Reading a nanobody's interface with S100-G

The target is protein S100-G from Xenopus: MANSPKSTLEKSIFDLVETYRKYAGDDCVLNQEELQKLAMKEFPTLCQSDEKEDIMKDVFAQMDMDGDNKVTFKEFALFYCYISISLAEMMCHCK

The starting binder is a nanobody of 113 residues: QVQLQESGGGLVQPGGSLRLSCAASGTSSNSFLYGWYRQAPGKERELVASILLNRFPMYAESVEGRFTISRDNVKNTLYLQMNSLKPEDTAMYYCRDFDTDSWGQGTQVTVSS

Backbone model:
Amino acid sequence: MANSPKSTLEKSIFDLVETYRKYAGDDCVLNQEELQKLAMKEFPTLCQSDEKEDIMKDVFAQMDMDGDNKVTFKEFALFYCYISISLAEMMCHCK
Amino acid sequence: QVQLQESGGGLVQPGGSLRLSCAASGTSSNSFLYGWYRQAPGKERELVASILLNRFPMYAESVEGRFTISRDNVKNTLYLQMNSLKPEDTAMYYCRDFDTDSWGQGTQVTVSS
């Protein structure tokens, strides 16, 4: 079932969800390998270290708030929101 | 209450380096996002570096390549390594814990010959 987003923000939300689902596979959650692939492909500016596997192991552990060895869309969306907050703060010079 | 305390500011020559620290006292938490702001006299406060999940730094263009943010979650201490300092880096520097919206009182950095 496809929706046709009517605005830039509606499109951004659909793209976020579709991008997550692309990596999460059949069970709709991310394991560590899937999160690493997502981060390397979709957030290349954040993932420039040669020791990416060790860094992603730590990140996965922090995002897995329930400790069930899976990262849900809720946990991923919080990560995305924090990136967005930092970007907005750096771009906005008005109070 | 959480209290944030910056240290490590001072007077330095252009091209020099300083390392700022921000330590939490009282109740500590492992927040997702921390940052360093600066404010020069007569200017608005600006975010110069942030770090997400202790692993994903982000930098303002004016400091990228010269500043490095990091956090030691065992010590609950946020750092800002400032290299190749320029006179325009002169400002009061503040740390912020975004999750609790807590701020330190600031540490002065002055870059002059």
């Amino acid at each position: 079932m496809a929706n046709s987003p009517k605005s830039t923000l509606e499109k951004s939300i659909f793209d976020l969800v579709e991008t997550y689902r692309k990596y999460a596979g059949d069970d709709c959650v991310l394991n560590q390998e899937e999160l690493q692939k997502l981060a390397m492909k979709e957030f290349p500016t954040l993932c420039q270290s040669d020791e990416k596997e060790d860094i992603m192991k730590d990140v996965f552990a922090q995002m897995d708030m329930d400790g069930d060895n899976k990262v849900t869309f809720k946990e991923f969306a919080l990560f995305y929101c924090y990136i967005s907050i930092s970007l907005a703060e750096m771009m906005c010079h008005c109070k | 209450q959480v209290q944030l305390q910056e240290s490590g500011g001072g007077l330095v020559q252009p091209g020099g380096s300083l390392r700022l620290s921000c330590a939490a006292s009282g109740t500590s938490s492992n927040s997702f996002l921390y940052g360093w702001y600066r404010q020069a006299p007569g200017k608005e406060r600006e975010l110069v570096a942030s770090i997400l999940l202790n692993r994903f730094p982000m930098y303002a263009e004016s400091v990228e390549g010269r500043f490095t943010i990091s956090r030691d979650n065992v010590k609950n201490t946020l750092y800002l390594q400032m290299n190749s300092l320029k006179p325009e880096d002169t400002a009061m520097y503040y740390c912020r814990d975004f999750d609790t919206d807590s701020w330190g009182q600031g540490t002065q950095v002055t870059v002059s010959s």

The site is largely helical. The target's L46, I55, V59, F79, Y82, I83 and M90 offer a hydrophobic surface, flanked by its polar D58, Q62, S86 and E89. The nanobody meets it with all three CDR loops and some framework. Residues are numbered sequentially along each chain, not by an antibody scheme.

All structures and changes in binding here are computed, and none has been checked by experiment. Each round alters the running best binder, and substitutions carry forward only where stated.

Problem: In CDR3, F98 rests against the target's I85. Is F98L worth making?

Solution: Not for binding; no change is expected. Leucine only grazes the target's I85 and E89, while the binder's L33 picks up I85 and S86, perhaps compensating.

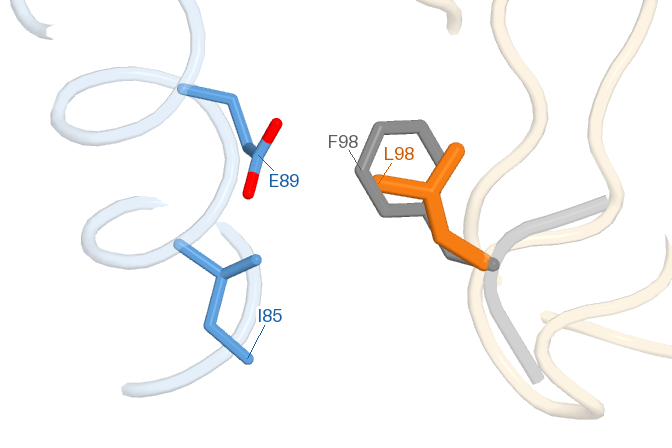
F98L beside target I85 and E89, with the old side chain gray, the new one orange and target residues blue. Each close-up shows one of several predicted models, with close polar atoms joined by dashes; the text goes by what most predictions agree on, which may be fewer bonds.

Problem: In CDR2, N54 brushes the target's Q62. Does N54H improve binding?

Solution: No, predicted binding stays about the same. Histidine lies against Q62 and hydrogen-bonds to it, but such a bond may merely replace one to water.

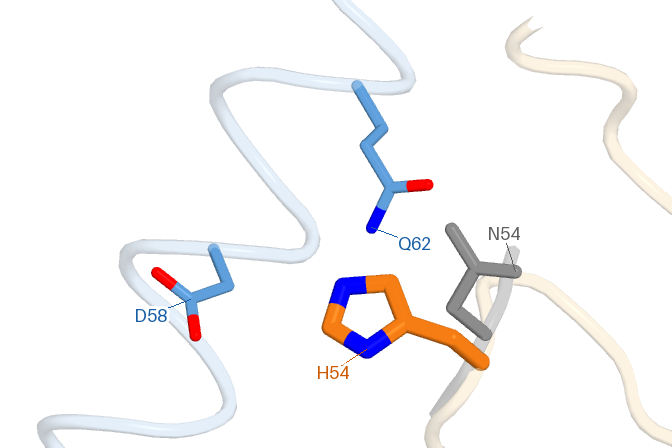
N54H with target D58 and Q62.

Problem: The binder's L33 and D99 contact the target's Y82, and its Y59 grazes M90. Its R55 meets the target's I55 and V59 and forms a salt bridge with D58. Is there any benefit from combining L33W, R55Y, Y59M and D99R?

Solution: None; the set is a predicted liability. The variant cannot be placed reliably on the target. Added bulk and altered charges are plausible causes, but no single substitution can be blamed.

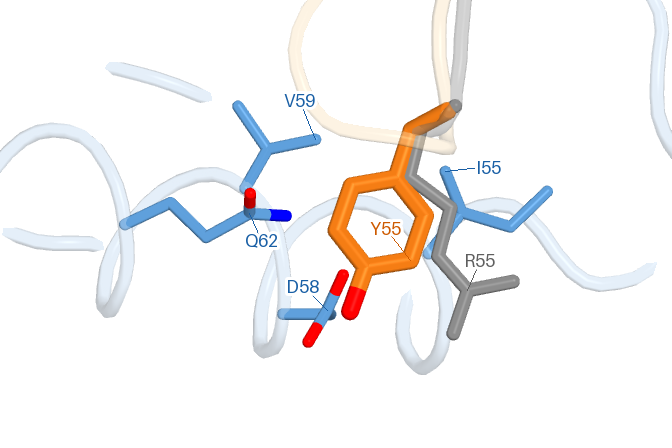
R55Y laid onto the earlier design's pose, with target I55, D58, V59 and Q62.

Problem: In CDR3, R96 just reaches the target's E89. Would R96K bind more poorly than the running best?

Solution: No, predicted binding is comparable. Lysine keeps the charge but has no lasting target contact, suggesting that arginine's light touch contributes little here.

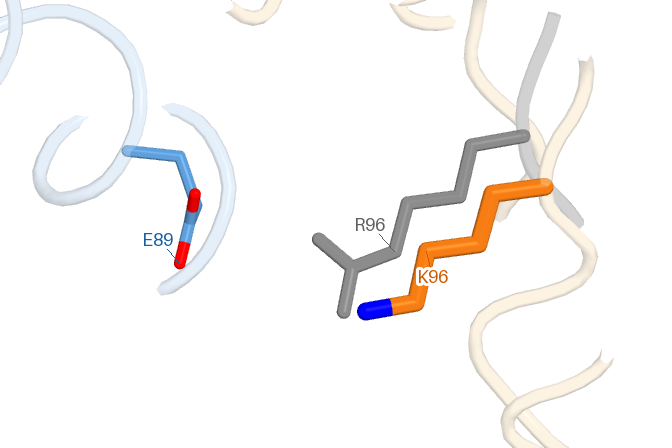
R96K with target E89.

Problem: The binder's F32 and L33 touch the target's Y82, and F32 also touches M65. Its L53 meets the target's Q62, M63 and F79, and its F56 meets L46, V59 and F79. Are F32V, L33V, L53V and F56Y worth making together?

Solution: Probably not; binding is predicted to fall, and no dependable pose emerges. The shorter valines may leave gaps, or the tyrosine hydroxyl may sit badly among hydrophobic residues.

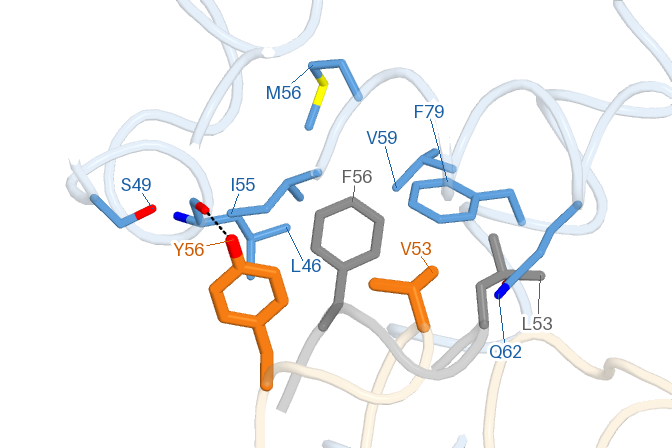
L53V and F56Y with target L46, S49, I55, M56, V59, Q62 and F79.

Problem: The binder's F32 lies against the target's M65 and Y82, and its R96 grazes E89. Do F32L and R96T together improve binding?

Solution: No, the pair is predicted to bind worse. Its placement is uncertain, so contacts cannot tell us whether losing the ring or the charge matters more.

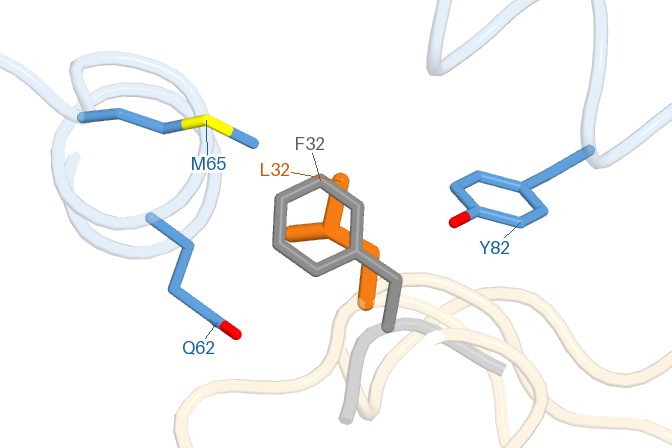
F32L with target Q62, M65 and Y82.

Problem: The binder's F32 still contacts the target's M65 and Y82, while its L52 sits against F79, Y82 and I83. Is there any benefit from F32N with L52I?

Solution: Yes, a predicted benefit, and both carry forward. Asparagine hydrogen-bonds to the target's Q62 and Y82, while isoleucine retains leucine's partners. A polar amide beside a hydrophobic anchor may suit this spot, though the pair shares the credit.

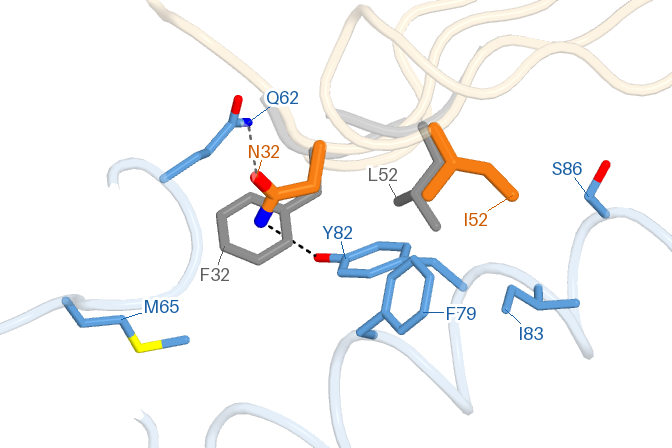
L52I and F32N with target Q62, M65, F79, Y82, I83 and S86.

Problem: In CDR2, P57 lightly touches the target's L46. Would P57A weaken binding?

Solution: No, it is predicted to bind far more strongly, and it joins the running best. Alanine only brushes the target's C47. The binder's F56 gains the target's I83, but other contacts vanish, including the bond from binder N32 to target Q62. Contacts hardly explain the gain; removing proline's backbone constraint may let the loop settle better.

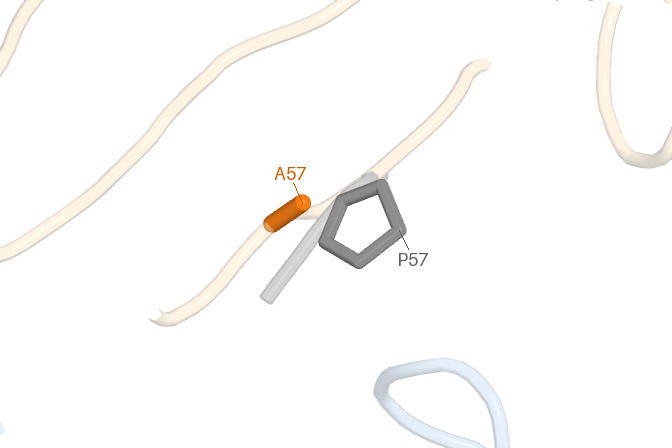
P57A, with no target residue close enough to be drawn.

Problem: The binder's L53 now touches the target's Q62 and M63. Is L53Y worth making?

Solution: Not for binding; little change is expected. The ring also reaches the target's F79 and Y82, so there seems to be room for it, but wider contact brings no clear gain.

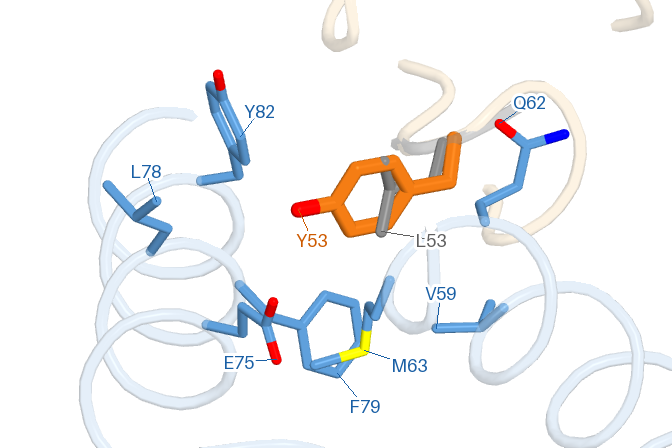
L53Y with target V59, Q62, M63, E75, L78, F79 and Y82.

Problem: The binder's Y59 skims the target's M90. Does Y59W strengthen binding?

Solution: No, computed binding stays about the same. Tryptophan merely skims the target's C47 and M90, probably because this position is peripheral.

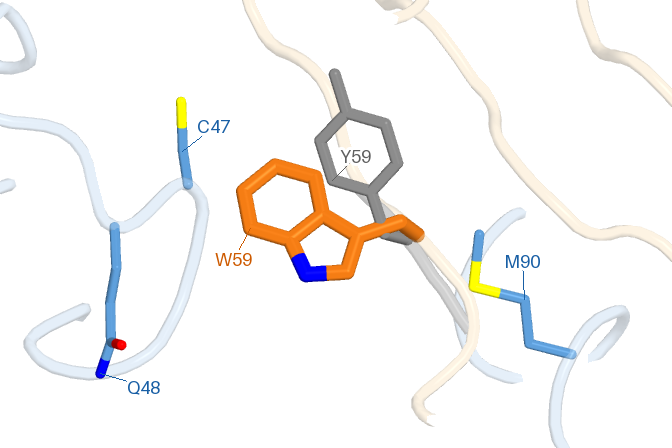
Y59W with target C47, Q48 and M90.

Problem: The binder's N32 lies against the target's Y82 and hydrogen-bonds to it. Is there any benefit from N32L?

Solution: None; it is a large predicted liability. Leucine is similar in size and still touches Y82, but cannot make the side-chain hydrogen bond. This lone substitution suggests that the amide matters.

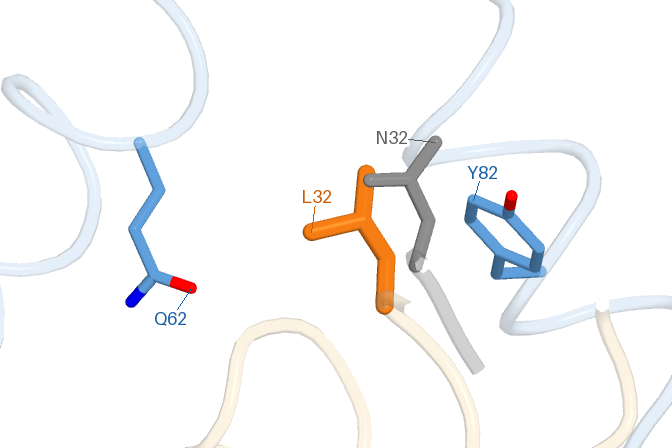
N32L with target Q62 and Y82.

Problem: The binder's R55 touches the target's I55 and pairs with D58, and its Y59 grazes M90. Its F98 meets the target's I85 and E89, and its D99 hydrogen-bonds to Y82. Would R55L, Y59V, F98L and D99S together bind more poorly?

Solution: Yes, far more poorly in the prediction. The salt bridge and that hydrogen bond disappear, and the binder's F56 loses the target's I55 and M56. F98L alone was harmless earlier, so the lost polar contacts are plausible, unproven culprits.

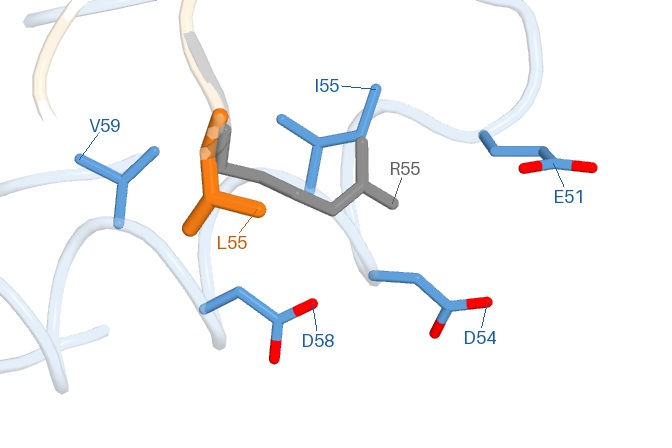
R55L with target E51, D54, I55, D58 and V59.

Problem: The binder's S29 has no stable target contact. Its L53 touches the target's Q62 and M63, its M58 touches I83, S86 and L87, and its Y59 grazes M90. Are S29F, L53Y, M58I and Y59I worth making together?

Solution: Probably, yes. A gain is predicted, and the whole set carries forward. The binder's Y53 spreads across the target's V59, Q62, M63, F79 and Y82, and its I58 meets L46, I83, S86 and M90. Its F29 and I59 make little or no contact. The target's D58 trades its salt bridge with binder R55 for hydrogen bonds with binder N54. Since L53Y alone was neutral, the gain may come from its companions or from the combination.

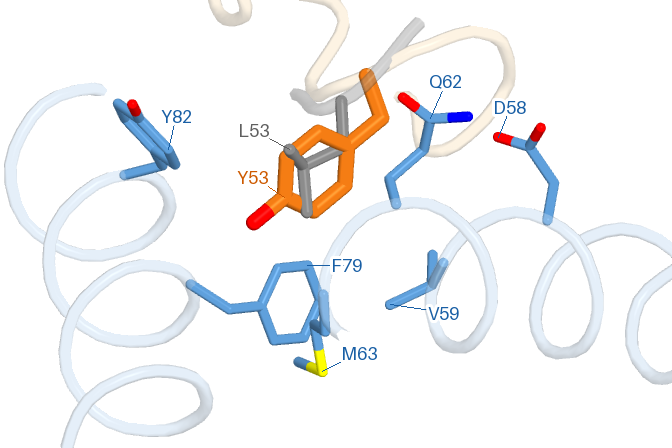
L53Y with target D58, V59, Q62, M63, F79 and Y82.

Problem: The binder's N32 hydrogen-bonds to the target's Y82, and its I52 nestles against F79, Y82 and I83. Its I59 and D99 graze the target's M90 and Y82, respectively. Do N32R, I52S, I59E and D99S together improve binding?

Solution: No, predicted binding is far worse, with no trustworthy pose. Replacing both the small amide and the hydrophobic anchor probably disrupts the fit around the target's Y82, though the other changes may contribute.

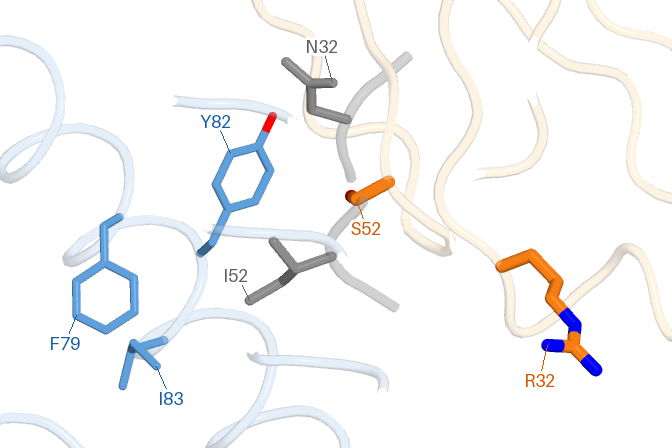
I52S and N32R with target F79, Y82 and I83.

Problem: In CDR1, S31 makes no persistent target contact. Is there any benefit from S31H?

Solution: No benefit and no harm are predicted. Histidine also stays clear of the target, which probably explains the indifference.

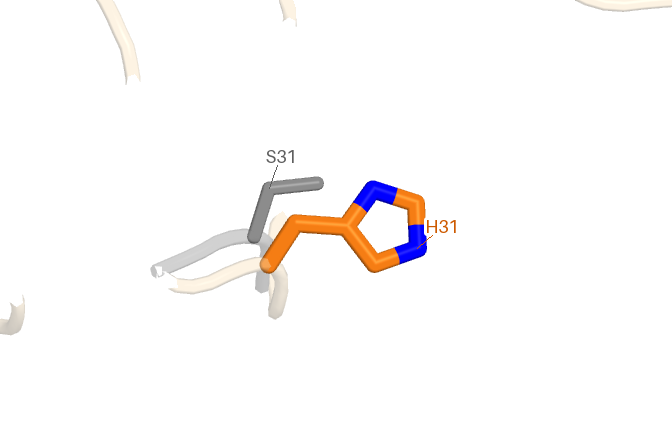
S31H, with no target residue close enough to be drawn.

Problem: The binder's I52 contacts the target's F79, Y82 and I83. Its R55 lies along the target's I55 and D58 and now forms a salt bridge with E51. Would I52P with R55K weaken binding?

Solution: Yes, a large loss is predicted. Proline keeps only the target's Y82, and lysine pairs with D58 instead of E51. The binder's N32 and N54 lose their hydrogen bonds to the target's Y82 and D58, respectively. Proline may distort the loop, but its effect cannot be separated from lysine's.

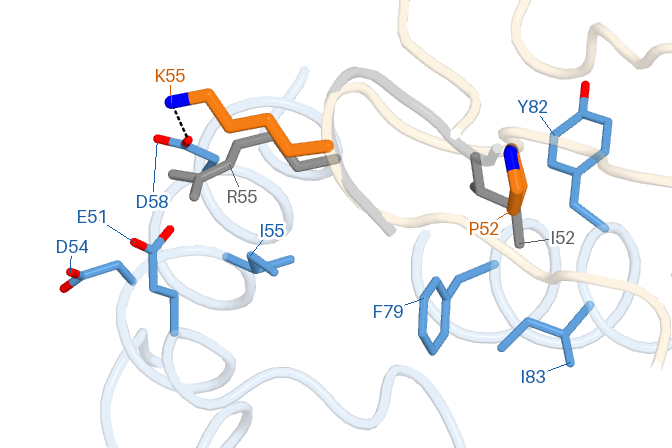
R55K and I52P with target E51, D54, I55, D58, F79, Y82 and I83.

Problem: In CDR1, N30 does not durably touch the target. Is N30G worth making?

Solution: Not for binding; no change is expected. Glycine makes no lasting contact either, so the side chain seems dispensable.

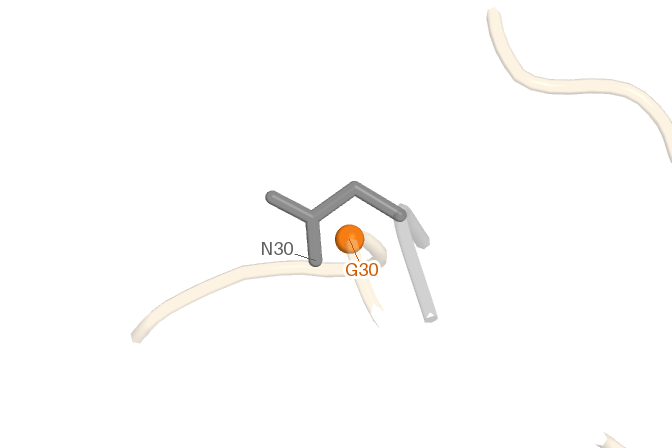
N30G, with no target residue close enough to be drawn.

The best design overall comes from round 13 and carries S29F, F32N, L52I, L53Y, P57A, M58I and Y59I. Its interface is modelled with confidence, and it is predicted to bind far better than the start.

Its sequence is: QVQLQESGGGLVQPGGSLRLSCAASGTSFNSNLYGWYRQAPGKERELVASIIYNRFAIIAESVEGRFTISRDNVKNTLYLQMNSLKPEDTAMYYCRDFDTDSWGQGTQVTVSS

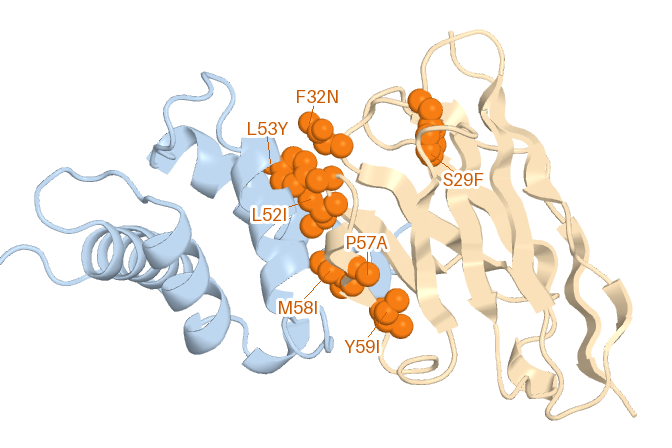
The final complex, target pale blue and binder pale orange, with side chains that differ from the start as orange spheres.

What does this target want? The predictions favor a hydrophobic CDR2, with the binder's I52, Y53, F56 and I58 covering the surface around the target's L46, V59, F79 and I83, and alanine rather than proline at binder position 57. Around that core they favor well-placed polar groups, most clearly the binder's N32 bonded to the target's Y82. In the final model, the binder's N54 also bonds to the target's D58, R55 to E51, S50 to S86, and Y37 and R96 to E89, though their individual worth is less certain.

The predictions argue against leucine at binder position 32 and, less directly, against serine or proline at 52 or replacing R55, changes tried only alongside others. Single substitutions at binder positions 30, 31, 54, 59, 96 and 98 offer no predicted gain, even when they add contact.